# Fitting a helical minibinder to a NarL/FixJ response regulator

A tyrosine on one of the target's helices marks this site, offering a ring to lean against and a hydroxyl for hydrogen bonding. Beside it, a hydrophobic patch runs out toward charged loops. The target is a DNA-binding NarL/FixJ family response regulator from Alphaproteobacteria, possibly just one domain of it, and the designs were variants of a 71-residue minibinder.

Target sequence: MSEAKTVVIVEDEFLIANYLDGLCKQMSVEVLGLAAKADEALSLISETKPQYILMDVRLQGRRDGVDVSNAVHAERPETRIVFITGSNEPPTLDRINTDDPFRVLIKPINPSELREAFGLD

Starting binder: SAYYRRMIRIYQRIAAIGKRMMKALLNAGENSPESLRRKHEAYMTTMNGIEGARRNERMLRRAEAAARRNN

Backbone model:
């Protein structure tokens, strides 16, 4: 019997974060919170301990989504991080791949790709 | 270079259009199949604009760096 999946969304564009929030809710995935910046994301993730993180690679400020992912996995390596990136440049992909991500999705994503990342068909 | 700067502005305008569409759809609060399709279209427009601008920003930086090395 599958349990409800939980997610934190890390995305610096408010309207896009809200769109992803709606998609997750349609899939019966519980959204534990939204964060736009690295510090907010780390605090929220530590507080709520989600099973999944939808992680935009590019965030405002000095730290990006890969930096957040490294910090999360240092404490909770079991957290499944789904990177969402608009870049196929080798330096970005190299950084993402060194973190051993659960999944990498290239923007713009289709709802079906998100369902697959959550294991929902 | 002037070409990449122009393309960045064009893509930024596309992103702005998509954001306005998304904002209107979210404010309406509808969840019908037609509304969900329109939200996805707005998302696609927004992301195409954002990523197009970023792609041209990278090309601009590369072109400027190359010009400095050749001078």
């Amino acid at each position: 019997m599958s349990e409800a999946k939980t997610v934190v969304i890390v995305e610096d564009e408010f309207l896009i974060a809200n769109y992803l929030d709606g998609l997750c809710k349609q899939m019966s995935v519980e959204v534990l919170g939204l964060a736009a910046k690295a510090d907010e994301a780390l605090s929220l993730i530590s507080e709520t301990k989600p099973q999944y993180i939808l992680m935009d690679v590019r965030l405002q400020g000095r730290r990006d989504g890969v930096d957040v992912s490294n910090a999360v996995h240092a404490e909770r390596p079991e957290t499944r991080i789904v990177f969402i990136t608009g870049s196929n440049e080798p330096p970005t992909l190299d950084r993402i791949n060194t973190d051993d991500p659960f999944r990498v999705l290239i923007k713009p994503i289709n709802p079906s790709e998100l369902r697959e990342a959550f294991g929902l068909d | 270079s002037a070409y990449y700067r122009r393309m960045i502005r064009i893509y930024q305008r596309i992103a702005a259009i998509g954001k306005r569409m998304m904002k209107a759809l979210l404010n309406a609060g509808e969840n019908s199949p037609e509304s969900l399709r329109r939200k996805h279209e707005a998302y696609m427009t927004t992301m195409n604009g954002i990523e197009g601008a970023r792609r041209n920003e990278r090309m601009l930086r590369r072109a400027e760096a190359a010009a400095r090395r050749n001078n």

All structures and outcomes here are model predictions, untested by experiment.

At the start, the binder's first helix lay against target E13, L15, N18 and that tyrosine, Y19. Its second helix ran from target Q26, across I16, Y19 and the K107 to N110 loop, to R58 and E89. Each trial was built on, and compared with, the best design so far, called the baseline. Mutations always refer to the binder.

## Trial 1: L36R and E51S

With L36R and E51S, the binder was predicted to bind more strongly, and the pair entered the baseline. Early in the second helix, R36 rested against target Q26 as the leucine had, and may have suited that polar neighbour better. Farther along, S51 gave up the glutamate's contact with target G86 and its salt bridge to K107. That loss does not explain a gain, and neither mutation can be credited alone.

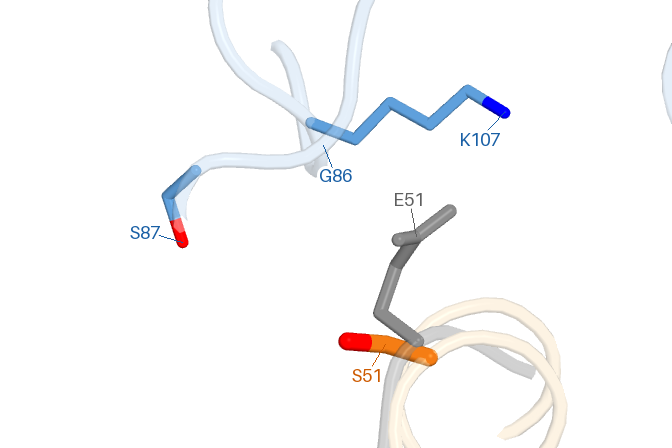
E51S beside target G86, S87 and K107, with the old side chain gray, the new one orange and target residues blue. Throughout, dashed lines are the polar contacts of just the one model drawn; the text goes by what most predictions agree on, which may be fewer bonds.

## Trial 2: M22L and R58E

M22L with R58E appeared to leave predicted affinity far lower, so the baseline stood. Binder M22, on the first helix, had leaned on target Y19, while binder R58, on the second, had hydrogen-bonded to the backbone of target N88. The variant could not be placed reliably. Branched leucine may fit the ring less well than flexible methionine, or glutamate may be unwelcome near target E89.

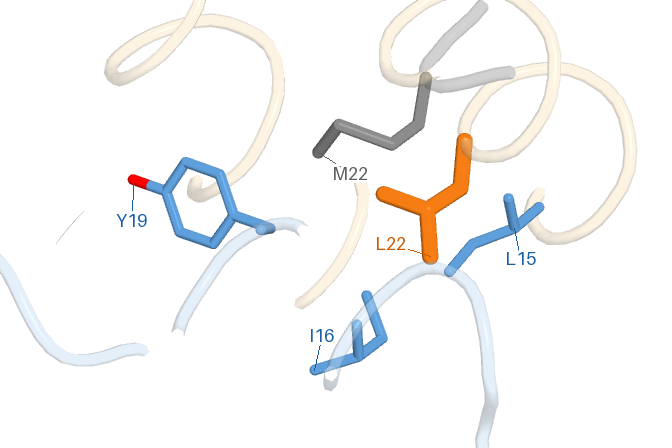
M22L laid onto the earlier design's pose, with target L15, I16 and Y19.

## Trial 3: M44V and S51E

For M44V with S51E, the model returned improved binding, and both were carried forward. The smaller V44 still met target P108, and the restored E51 regained target G86, while binder H40 lost touch with target N110. A compact valine may be enough against the proline ring, but its contribution could not be separated from the glutamate's return.

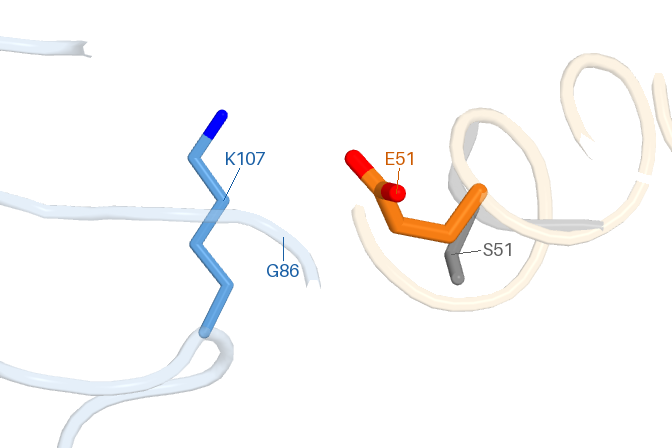
S51E with target G86 and K107.

## Trial 4: K39W

After K39W, the binder was computed to hold on about as tightly as the baseline, and lysine stayed. Both side chains reached from the second helix to target Y19. Elsewhere, binder M22 picked up target L15 and I16, and binder L26 reached target F14, while binder T46 lost target I16. The large indole thus rearranged the packing without evident benefit.

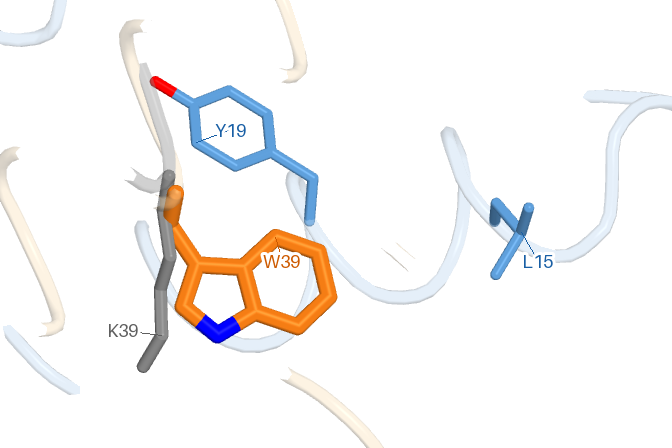
K39W with target L15 and Y19.

## Trial 5: Y43R and V44N

The prediction was that Y43R with V44N weakened binding greatly, and neither was kept. Binder Y43 had sat in the middle of the interface among target I16, Y19, P108 and I109, hydrogen-bonding to the I109 backbone, with V44 next door against P108. No dependable arrangement emerged for the variant. I suspect the cost of putting a charge into that hydrophobic niche, though the polar asparagine may have contributed.

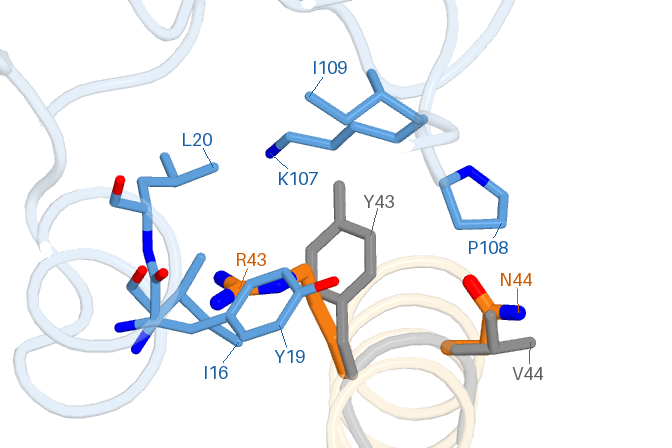
Y43R and V44N superimposed on the earlier design's pose, with target I16, Y19, L20, K107, P108 and I109.

## Trial 6: R54M

Given R54M, the binder was expected to bind about as strongly as before, so the baseline was unchanged. Binder R54, late in the second helix, had touched target R58, close to both its positive charge and that of target K107. Methionine kept the contact without the charge. Binder H40 also gained target P111, while E51 lost target G86. Removing the apparent repulsion was not enough by itself.

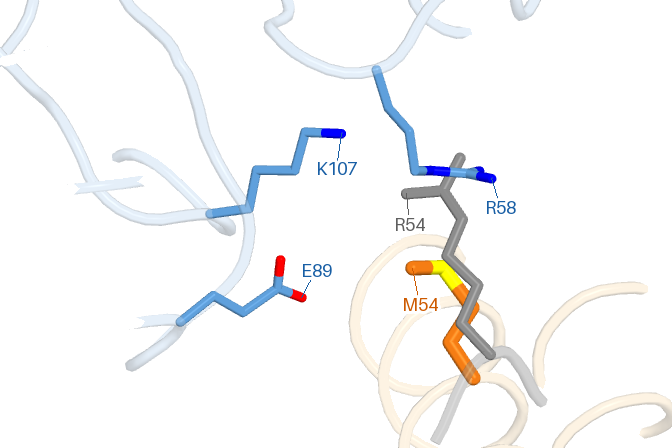
R54M with target R58, E89 and K107.

## Trial 7: K19L and E51K

K19L with E51K seemed to leave modelled affinity much lower, and the pair was dropped. On the first helix, binder K19 had formed a salt bridge with target E13 and lain along L15, while binder E51 had touched target G86. The variant's position was uncertain. Leucine cannot make that bridge, and a lysine at 51 would probably face target K107 and R58, so either mutation could have spoiled the charge matching.

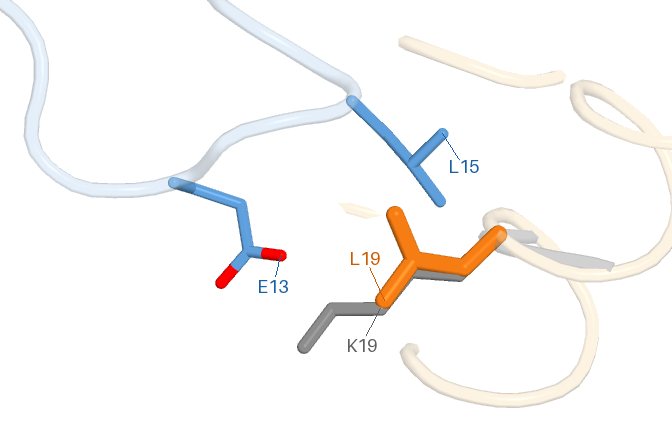
K19L laid onto the earlier design's pose, with target E13 and L15.

## Trial 8: H40I

The model's answer for H40I was severely impaired binding, and histidine remained. Binder H40 had hydrogen-bonded from the second helix to target Y19, and with isoleucine there was no convincing complex to inspect. Here the loss belonged to a single mutation. Isoleucine's side chain cannot make that bond, which is the likeliest reason, although its branched shape may also fit poorly where a flat ring sat.

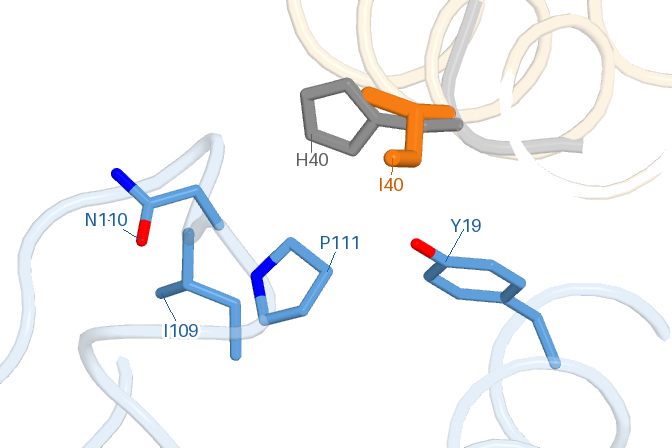
H40I with target Y19, I109, N110 and P111.

## Trial 9: R54H

After R54H, the binder was predicted to grip the target more tightly than the baseline did, and the mutation was adopted. H54 kept the contact with target R58 without the crowding of like charges, and binder E51 came up against target K107. Since methionine had also removed the charge, to no advantage, histidine presumably offered something more, perhaps a compact, mostly neutral ring able to accept a hydrogen bond.

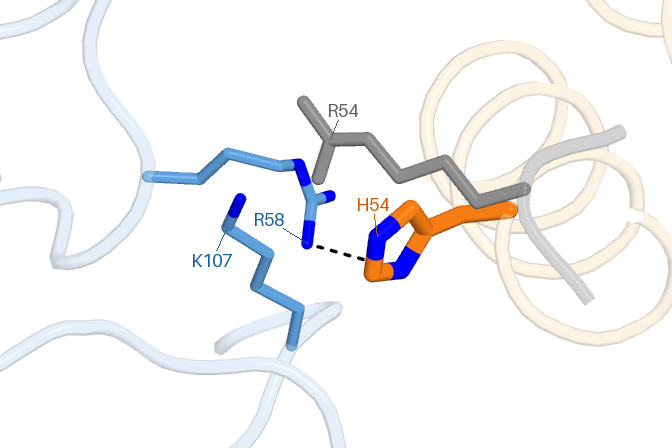
R54H with target R58 and K107.

## Trial 10: M47S

The calculation suggested that M47S weakened binding sharply, and the baseline stood. Binder M47, a helical turn beyond Y43, had spanned target I16, K107 and P108. The serine variant had no trustworthy placement. Serine is much shorter and more polar, so lost hydrophobic contact may have been costly, at least with the rest of the sequence as it then was.

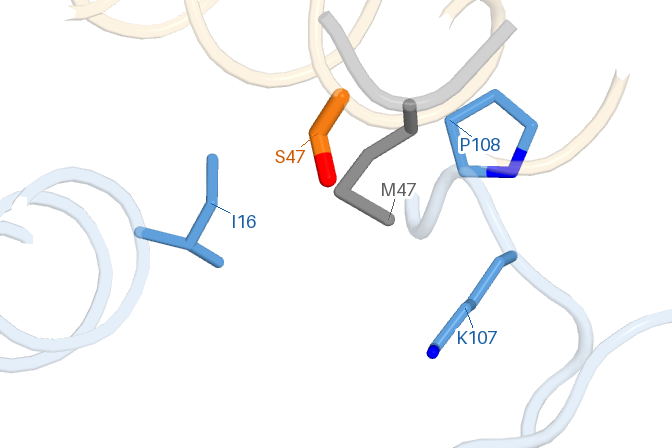
M47S overlaid on the earlier design's pose, with target I16, K107 and P108.

## Trial 11: E51D

With E51D, the binder was predicted to bind less strongly, so glutamate stayed. In the baseline, binder E51 formed salt bridges with target R58 and K107 and lay against the lysine. Aspartate only grazed target G86 and S87. It carries the same charge on a side chain one methylene shorter, which suggests that reach mattered here.

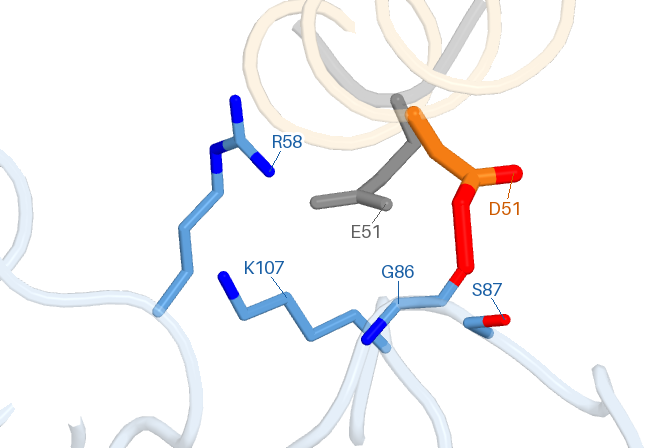
E51D with target R58, G86, S87 and K107.

## Trial 12: N27D and M47S

N27D with M47S appeared to leave computed affinity higher, and both joined the baseline. Position 27, on the binder's first helix, made no lasting target contact before or after. S47 retained only target P108, and binder K19 settled against its salt-bridge partner, target E13.

M47S alone had fared very badly on this same baseline, so N27D made the difference when serine was present. The contacts do not explain that rescue, and N27D was never tried alone.

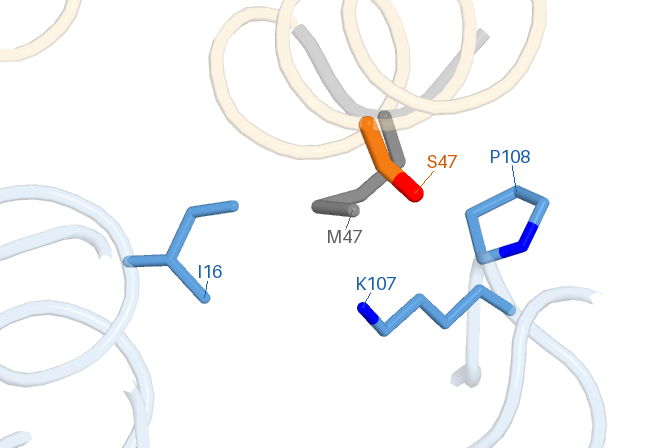
M47S with target I16, K107 and P108.

## Trial 13: M22L and R36L

For M22L with R36L, the model reported heavily impaired binding, and neither was retained. Binder M22 had rested on target Y19 and binder R36 on target Q26, but the variant's contacts could not be read with confidence. M22L had now featured in two large losses, which casts suspicion on it. It had a partner both times, however, and this one undid part of an earlier gain.

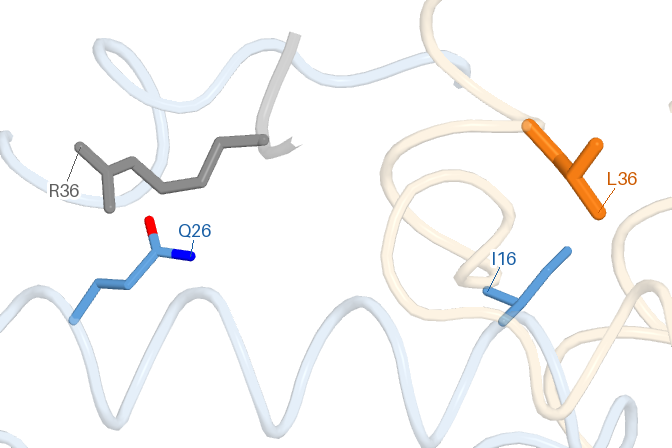
R36L laid onto the earlier design's pose, with target I16 and Q26.

## Trial 14: Y43R and I50E

After Y43R and I50E, the binder was expected to hold on far more loosely than the baseline, which stayed in place. Binder Y43 had filled its niche and bonded to the target I109 backbone, while binder I50 had lain against target E13. No reliable binding mode was found. Losing the tyrosine was again a plausible cause, but so was setting a glutamate beside the negative E13.

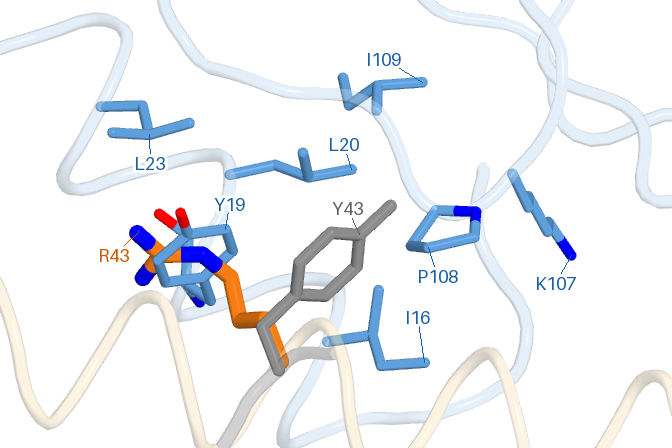
Y43R superimposed on the earlier design's pose, with target residues including I16, Y19, P108 and I109.

## Trial 15: I50V and R58M

The prediction was that I50V with R58M weakened binding greatly, and both were discarded. Binder V50 still touched target E13. Binder R58 had merely brushed target E89, and methionine there found no regular partner. Such modest contact changes do not account for so large a loss. Thinner packing at 50 or the missing positive charge near E89 might have played a part.

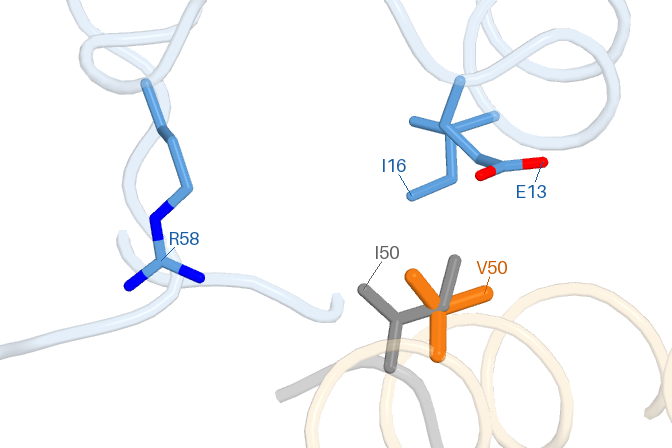
I50V with target E13, I16 and R58.

## Trial 16: K23A and E51N

Carrying K23A and E51N, the binder was predicted to bind far less strongly, and the baseline held. Binder K23, on the first helix, had lain along target L15, while E51 had bridged to target R58 and K107 and touched G86. The variant could not be positioned with any certainty. Alanine lacks lysine's long aliphatic stem, and asparagine lacks glutamate's charge and reach, so both may have hurt.

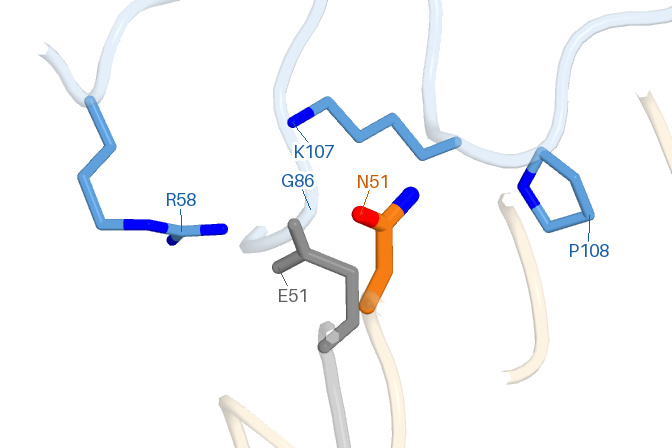
E51N overlaid on the earlier design's pose, with target R58, G86, K107 and P108.

## The final design and what the target wants

The best design came from trial 12. It differed from the start by N27D, L36R, M44V, M47S and R54H, and its predicted binding was far better, with a confidently modelled interface.

Final binder: SAYYRRMIRIYQRIAAIGKRMMKALLDAGENSPESRRRKHEAYVTTSNGIEGAHRNERMLRRAEAAARRNN

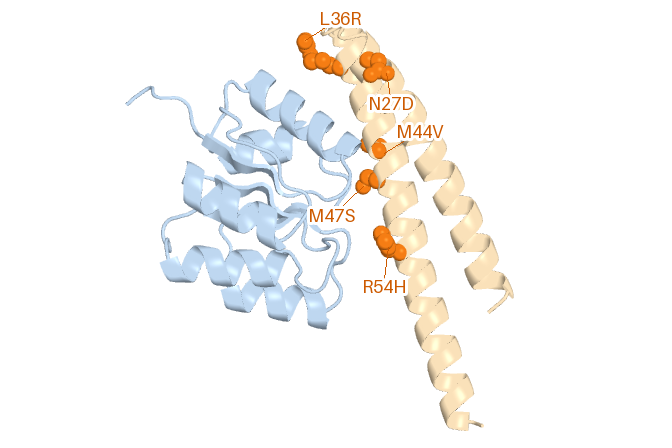
The whole final complex, with the target pale blue, the binder pale orange and side chains that differ from the start as orange spheres.

At the centre, the predictions favor a binder tyrosine at 43, nestled among target I16, Y19, P108 and I109, and a hydrogen-bonding histidine at 40 facing Y19. Around them, binder M22 and K39 covered target Y19, K23 covered L15, T46 met I16 and R36 met Q26. Small side chains at 44 and 47 could serve against target P108, but serine at 47 was favored only alongside D27.

At the charged edge, they favor a full-length glutamate at 51 for target R58 and K107, and histidine at 54, which hydrogen-bonded to target R58 in the final model. They also support keeping binder K19 and I50 against target E13, and binder R58 near target E89.

The clearest things to avoid are isoleucine at 40, aspartate at 51 and M47S on its own, each isolated by a single mutation. The predictions also disfavor arginine at 43, leucine at 22 and new like charges facing the target's loops, though that evidence came only from paired mutations.